Recognition of a Lokiarchaeota VOC family protein by an antibody Fv

The target was a vicinal oxygen chelate (VOC) family protein, or possibly one domain of it, from a Candidatus Lokiarchaeota archaeon. Its site consisted of strands bordered by loops and helices, and offered methionines and aromatic rings alongside charged side chains.

Target sequence: MAQTIPYLIIKGGAKKAIKLYKSIFGAKLISHMPFDKIFGKENGFPKDFDYENSTMHSHIEIDGAPIYLSDDLSYGDENIRRGVGRVDIMLGIDSKERFDEIWNNVNNRRGFKIIMPAEKTFWGSWYCRFMDSKKVGWQVNYEIPQK

Starting antibody Fv: VH: QVQLVQSGAEVKKPGSSVKVSCKASGGTFSKSVIGWVRQAPGQGLEWVGSVVVSLGKTNYARKFQGRVTITADKSSNIAYMELTSLRFEDTAVYYCARALVIEAPLYKYYSASQMDVWGQGTTVTVSS VL: QSALTQPPSASGSPGQSVTISCTGTYNDDGYFSSISWYQQHAGKVPKLMIFENDFQASGVPDRFSGSKSGNTASLTVSGLQAEDEADYYCSSYLSRPVTWVFGGGTKLTVL

Computed backbone of the complex, before any changes:
């Protein structure tokens, strides 16, 4: 029941990457959400930000295998390698006990960087995001069962 | 693969109420927004309201505020729309439609998207 | 009155291209930034054709394409075929709160 999903954080536009992956892999677009102007204003986005070609989150499938994508907004500088994005491993787990075990092992561990501390999201998941001591990005998600 | 099946046609008198059901199968109901859209004879599509199933959060078009109640029963995968104080102009086909909730965990944000699955429609006729 | 304005009708001959416009009265926020297009044949349920301005829904032929520039979205049907005769609705949504609005619809006639 647990699964891993690659989460691509694309420099140079995730929307363009989705179209490329449709071309070479026959990727099926399941969902796509751009950044909107309300979010952009609240988060200090440039006035000339290209909302219509942005990707806050997207879900594609290649032969039934899920892949998630977002724009890499943290790379606006000349020091970023051209065309190289980053991949987090999104771990979907099926129990709160496992989520708590993982979080307890990660929180305060030397060499780890907590990007988003564990919290219950308003849409019904427990979620955290971190980078481990080997520079691997992780997202851990437990969807609270619906009755 | 996802299907929405609605309850059957209703004939109602003015001033009464109608409750239309929408049963989802073949998908994740709890990850959906169920919207209700009506179409009066010879008219266009009109959004009535919606429910974010996981949260029970509803939003209604201003025109229907106070007369409509939309609910979702997660255990049965059924959404309901109840419209009260029926008028002749409420005669329409009422559709339920599903939009997926899109969660953006990197930004602590969510939205919905397009209505990609539609029920077959329920004809509600208001006549004396 | 709809916040999304469509021409009430459009027509074309088989093999031609037809463009249906959808013009919003608001030009920022989430209200007019995520346009979908629905096809409805007489007596049938609506079918999603285009979402997020220019993405085709699953199973929709490539001859259906969408675009958006400023406050105007467009649905283009190229290589027009008899079965394309239907009503076409544009729709937009707001993310806060999550709401939908529909255009008045355009009847496409294939001559």
């Amino acid at each position: 029941m647990a699964q891993t999903i690659p989460y691509l954080i694309i420099k140079g536009g995730a929307k363009k990457a989705i179209k490329l992956y449709k071309s070479i892999f026959g990727a099926k677009l399941i969902s796509h959400m751009p950044f909107d102007k309300i979010f952009g204003k609240e988060n200090g986005f440039p006035k000339d930000f290209d909302y219509e070609n942005s990707t806050m989150h997207s879900h594609i499938e290649i032969d039934g295998a899920p892949i998630y994508l977002s724009d890499d907004l943290s790379y606006g500088d000349e020091n970023i390698r051209r065309g190289v994005g980053r991949v987090d491993i999104m771990l979907g787990i099926d129990s709160k006990e496992r989520f708590d075990e993982i979080w307890n092992n990660v929180n305060n561990r030397r060499g780890f960087k907590i990007i988003m501390p564990a919290e219950k999201t308003f849409w019904g998941s427990w979620y955290c995001r971190f980078m481990d001591s080997k520079k691997v990005g992780w997202q851990v998600n437990y969807e609270i069962p619906q009755k | 693969q996802v299907q929405l099946v609605q309850s059957g046609a209703e004939v109602k008198k003015p001033g009464s109420s109608v409750k239309v059901s929408c049963k989802a199968s073949g998908g994740t109901f709890s990850k959906s927004v169920i919207g209700w859209v009506r179409q009066a004879p010879g008219q266009g599509l009109e959004w009535v309201g919606s429910v974010v199933v996981s949260l029970g959060k509803t939003n209604y078009a201003r025109k229907f505020q106070g007369r409509v109640t939309i609910t979702a029963d997660k255990s049965s995968n059924i959404a309901y729309m109840e419209l009260t104080s029926l008028r002749f102009e409420d005669t329409a086909v009422y559709y339920c439609a599903r939009a997926l909730v899109i969660e953006a965990p990197l930004y602590k944000y969510y939205s919905a998207s397009q209505m990609d699955v539609w029920g077959q429609g329920t004809t509600v006729t208001v006549s004396s | 009155q709809s916040a999304l304005t469509q021409p009430p009708s459009a027509s074309g001959s088989p093999g031609q291209s037809v463009t249906i416009s959808c013009t919003g009265t608001y030009n920022d926020d989430g209200y007019f930034s995520s346009i979908s297009w629905y096809q409805q044949h007489a007596g049938k349920v609506p079918k999603l054709m285009i979402f997020e301005n220019d993405f085709q829904a699953s199973g929709v032929p490539d001859r259906f394409s969408g675009s958006k520039s400023g406050n105007t979205a467009s649905l283009t049907v190229s290589g027009l075929q008899a079965e394309d005769e239907a009503d076409y609705y544009c729709s937009s949504y707001l993310s806060r709160p999550v709401t939908w609005v529909f255009g008045g619809g355009t009847k496409l006639t294939v001559l």

All structures and all changes in binding described here were computed, and none was checked by experiment. Numbering runs sequentially along each chain and follows no antibody scheme. Antibody residues are marked VH or VL, and unmarked residues belong to the target.

In the starting model, the long CDR-H3 loop supplied most of the interface, reaching from M33, F39 and M56 to F122 and W123. VL met the target around L29, H32 and I38. This design served as the first running best, and each mutant was made from, and compared with, the running best of the moment.

The first mutant was VH L100I+Y107P, both in CDR-H3. VH L100 had no lasting contact with the target, whereas VH Y107 rested against F35, F39 and M56. The pair was predicted to impair binding severely, and no reliable bound structure emerged. Proline removes the aromatic ring and restricts the backbone, either of which could have unsettled the loop, but its effect could not be separated from that of VH L100I.

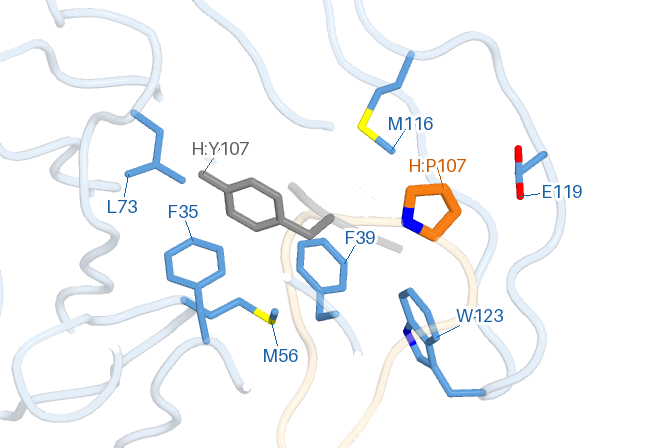
VH Y107P, laid onto the earlier design's pose near target F35, F39 and M56, with the old side chain in gray, the new one in orange and target residues in blue. Throughout, dashed lines are the polar contacts of just the one model drawn; the text counts only contacts that most of the models share.

VH Y107E changed only the tyrosine that lay against F35, F39 and M56. This mutation was predicted to be strongly deleterious. The antibody could not be placed on the target with confidence, so no new contacts could be assigned. Glutamate probably suited the patch poorly, because it offers little nonpolar surface and its charge is costly to remove from water.

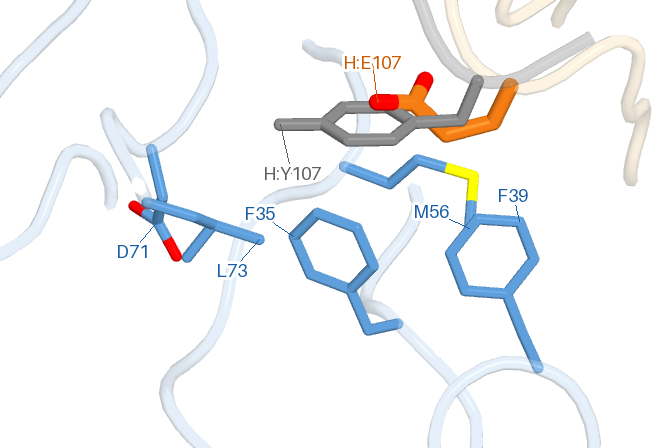
VH Y107E among target F35, F39, M56, D71 and L73.

VH Y109M+Y110P replaced two other tyrosines of the loop. VH Y109 had touched M33, F39 and M56 and formed a hydrogen bond with D36, while VH Y110 had leaned on F122. Together the mutations were predicted to impair binding greatly, and the bound arrangement was left uncertain. Lost aromatic packing, the lost hydrogen bond or a backbone constrained by proline could each have contributed.

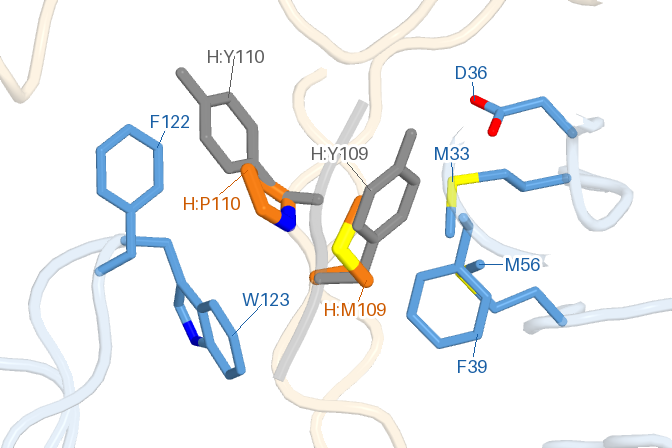
VH Y109M+Y110P with target M33, D36, F39, M56, F122 and W123.

In VH S54Y+Y107S, a CDR-H2 serine that only grazed Q146 became tyrosine, and the tyrosine against F35, F39 and M56 became serine. The combination was predicted to be highly deleterious and gave no dependable model of the complex. Serine was probably too small and polar to cover the hydrophobic patch, although the added bulk at VH 54 may also have mattered.

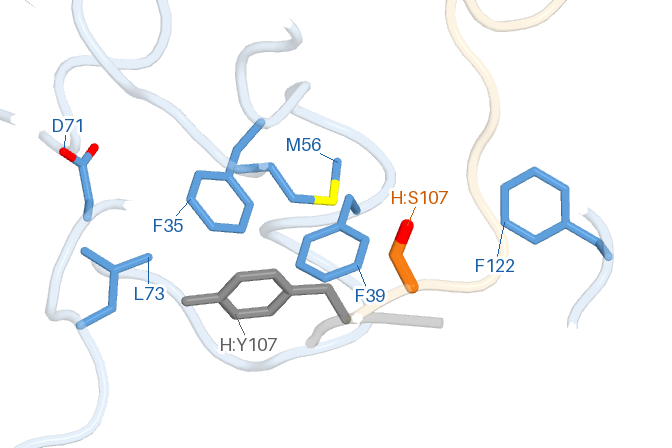
VH Y107S near target F35, F39, M56 and L73.

The mutant VH S111L + VL G30V enlarged two small residues. VH S111 had lain against M33, and VL G30, in CDR-L1, had scarcely reached I38. These mutations were predicted to impair binding. The leucine still touched M33, the valine packed against I38, and VL D29 gained contact with K37, while VL E52 lost its packing against H32. The contacts did not clearly explain the decline, but added hydrophobic contact was evidently no guarantee of a better fit.

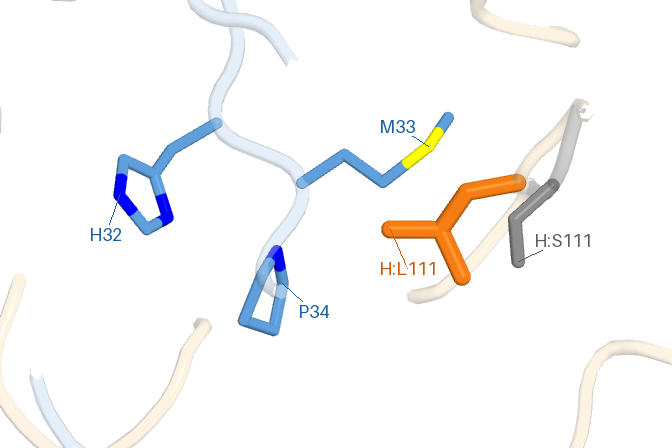
VH S111L beside target H32, M33 and P34.

VH L106I exchanged a CDR-H3 leucine, lodged against Y7 and R129, for its isomer. The change was predicted to be neutral, and the starting design remained the running best. Isoleucine kept the same partners, suggesting that this spot accepted an aliphatic side chain of that size with either branching pattern.

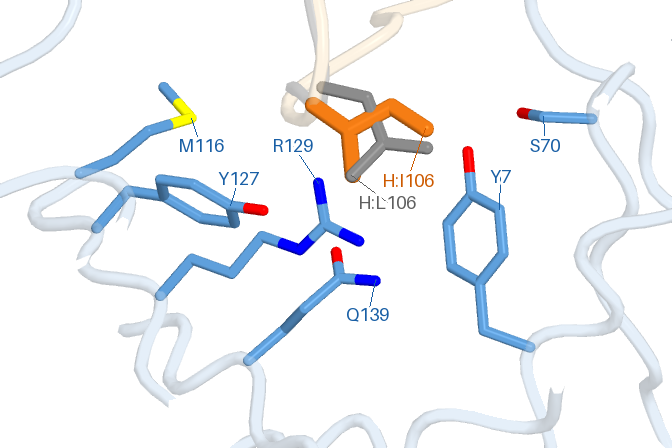
VH L106I with target Y7, Y127, R129 and their neighbors.

VH A99S+Y109M altered an alanine with no persistent target contact, together with the tyrosine that touched M33, F39 and M56 and hydrogen-bonded to D36. This mutant was predicted to improve binding and became the running best. VH M109 retained F39 and M56 but gave up M33 and the bond to D36. A flexible methionine may have fitted that nonpolar surface well, or VH S99 may have influenced the base of the loop; neither mutation was tested alone. The result also made VH Y110P the likelier cause of the earlier loss with VH Y109M+Y110P.

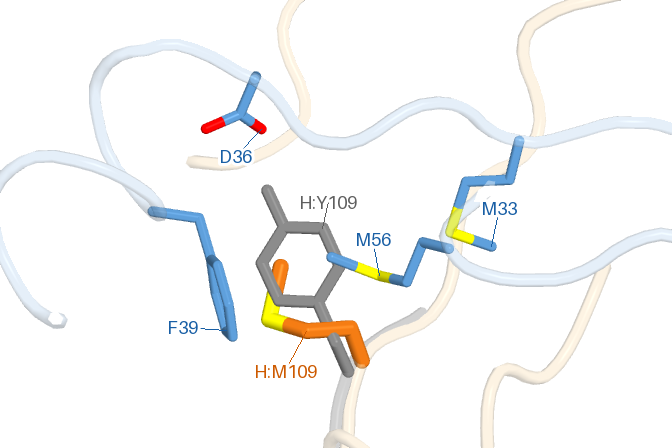
VH Y109M with target M33, D36, F39 and M56.

On that background, VL F55E replaced a CDR-L2 phenylalanine that had packed against K15, L29 and H32. The mutation was predicted to be beneficial and was carried forward. The glutamate formed a salt bridge with K22 while staying in contact with L29. Elsewhere, VH K74 gained a hydrogen bond to Q146, VL E52 gained packing against L29, and VL R96 against I38. Lost were the contact of VH A104 with M33, the salt bridge from VL D54 to K15 and the hydrogen bond from VL S95 to D36. An acid plausibly suited this lysine-bearing part of the target, although the wider rearrangement may have shared in the effect.

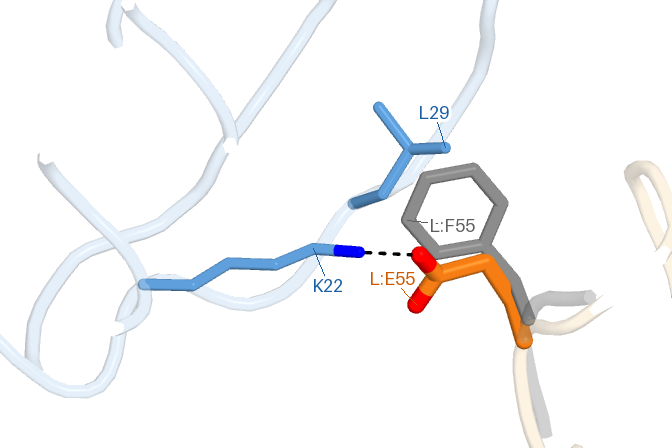
VL F55E near target K22 and L29, with the old binder laid onto the new pose.

VH Y110I put a branched aliphatic side chain in place of the tyrosine that leaned on F122. It was predicted to improve binding, and the mutant took over as the running best. Isoleucine touched W123 as well as F122, and VH I102 recovered a contact with H57 seen in the starting model. The more compact side chain probably nestled against the two aromatic rings more readily than tyrosine had.

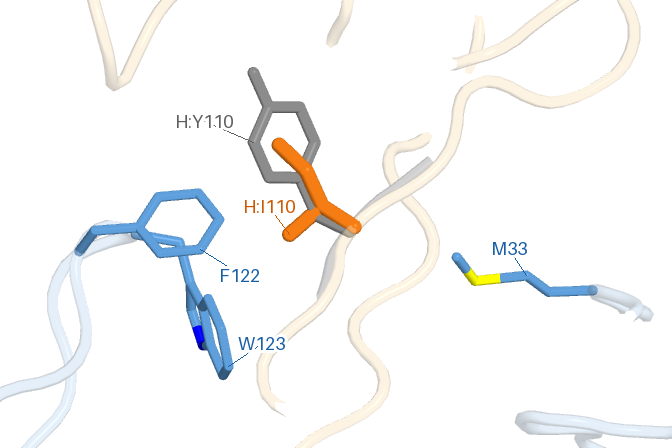
VH Y110I with target M33, F122 and W123.

VL Y93E introduced an acid into CDR-L3, where the tyrosine had only brushed H32. The effect on binding was predicted to be neutral, and the mutation was not retained. The glutamate found no stable partner on the target, although VH L55 gained contact with W123 and VL S95 regained its hydrogen bond to D36. The position seemed too peripheral for either side chain to contribute much.

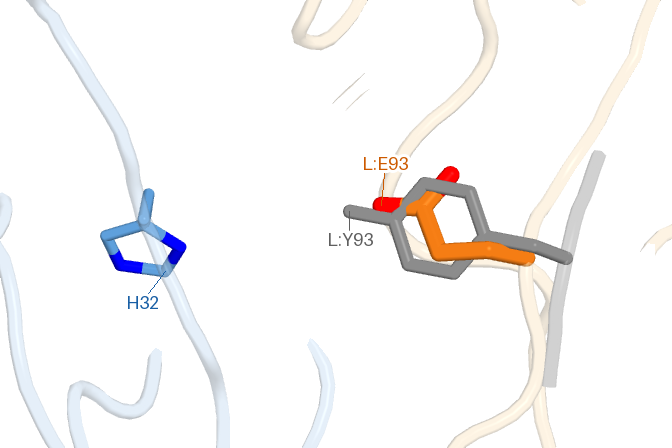
VL Y93E and target H32.

VH P105Y + VL F51Y placed a tyrosine in each chain. VH P105 had sat against Y127, and the framework residue VL F51 had made only glancing contact with L29 and I30. The pair was predicted to be deleterious. Yet VH Y105 reached M90, W123, Y127 and N141, and VL Y51 packed against I30 and hydrogen-bonded to the L29 backbone. Further hydrogen bonds linked VL E52 to the H32 backbone, the VL Q56 backbone to K28, and VL S95 to D36, while the bond from the VH E103 backbone to H57 disappeared. These contacts, mostly gains, did not account for the outcome. Proline may have helped to hold the loop in shape, but neither mutation was isolated.

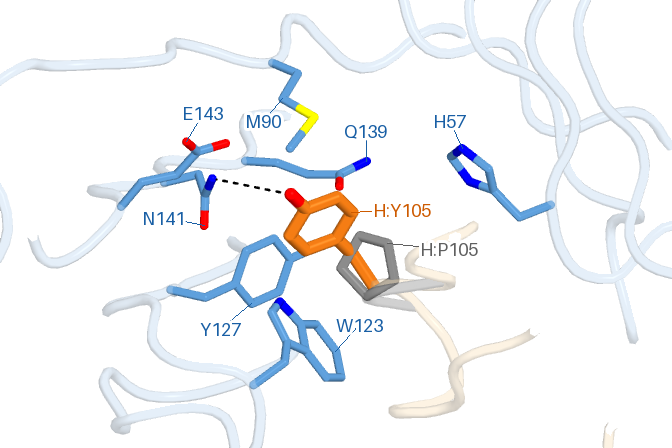
VH P105Y among target H57, M90, W123, Y127 and N141.

VH I110L moved the branch point of the side chain that touched F122 and W123. It was predicted to leave binding essentially unchanged, so isoleucine stayed. Leucine reached both rings, suggesting that aliphatic character and size mattered more than exact shape. The hydrogen bond from the VH E103 backbone to H57 was lost here too, which argued against that loss alone explaining the preceding mutant.

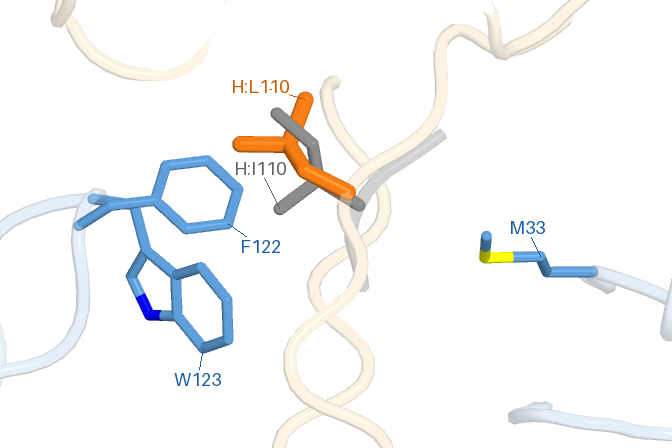
VH I110L with target M33, F122 and W123.

VH S30V + VL D29L made a residue in the first CDR of each chain hydrophobic. VH S30 had packed against Q146, and VL D29 had been in marginal contact with K37. The mutations were predicted to be neutral together, and neither was kept. Valine preserved the contact with Q146, while leucine made no consistent contact. Presumably neither had a nonpolar partner close enough to reward the change.

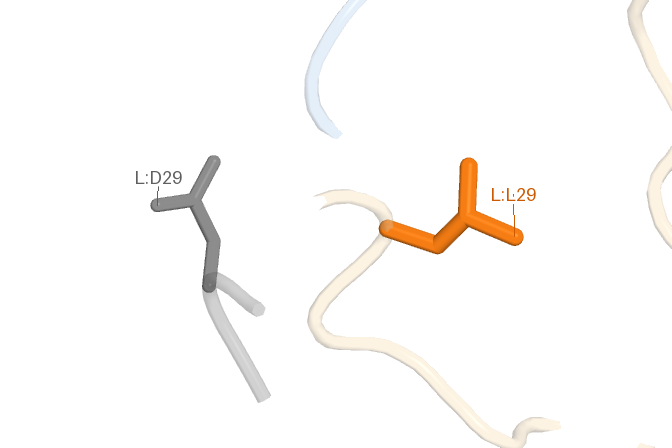
VL D29L, with the old binder laid onto the new pose and no target residue near enough to be drawn.

VH Y107D substituted aspartate for the tyrosine against F35, F39 and M56, which in the running best also hydrogen-bonded to the D71 backbone. The mutation was predicted to impair binding drastically, and no trustworthy bound structure was obtained. As with glutamate, the likely cause was the exchange of a broad ring for a charge in hydrophobic surroundings, a cost that the accumulated mutations did not offset.

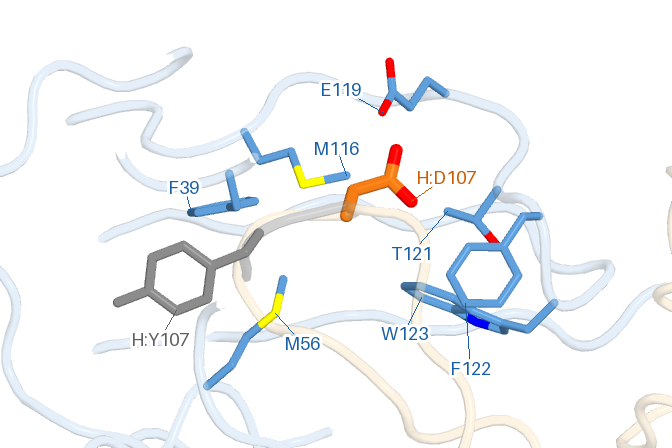
VH Y107D with target F39, M56, E119, W123 and nearby residues.

The best design overall therefore carried VH A99S+Y109M+Y110I and VL F55E. Together these mutations were predicted to improve binding greatly over the start, and the interface was modelled with confidence.

Final antibody Fv: VH: QVQLVQSGAEVKKPGSSVKVSCKASGGTFSKSVIGWVRQAPGQGLEWVGSVVVSLGKTNYARKFQGRVTITADKSSNIAYMELTSLRFEDTAVYYCARSLVIEAPLYKMISASQMDVWGQGTTVTVSS VL: QSALTQPPSASGSPGQSVTISCTGTYNDDGYFSSISWYQQHAGKVPKLMIFENDEQASGVPDRFSGSKSGNTASLTVSGLQAEDEADYYCSSYLSRPVTWVFGGGTKLTVL

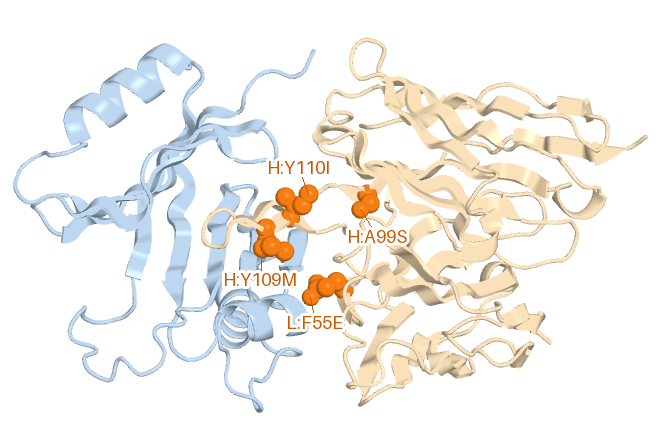
The whole final complex, with the target in pale blue, the antibody in pale orange and the side chains that differ from the start as orange spheres.

Against this target, the predictions favored an interface carried by a largely hydrophobic CDR-H3. The clearest preference was for tyrosine at VH 107, against F35, F39 and M56, although no other aromatic residue was tried there. Leucine or isoleucine served at VH 106, against Y7 and R129, and at VH 110, against F122 and W123. Methionine at VH 109, on F39 and M56, was favored in company with serine at VH 99. Complementary charges surrounded this core: glutamate at VL 55 paired with K22, while the unmutated VH K31 paired with E143, VH K108 with E119, and VL R96 with D36 and E42.

The predictions weighed heavily against acids at VH 107, and against the double mutants containing serine or proline there or proline at VH 110. They also disfavored the added bulk of VH S111L + VL G30V and VH P105Y + VL F51Y, despite the new contacts these made. Side chains matched to the local shape and charge of the target fared better in the predictions than those that simply touched more of it.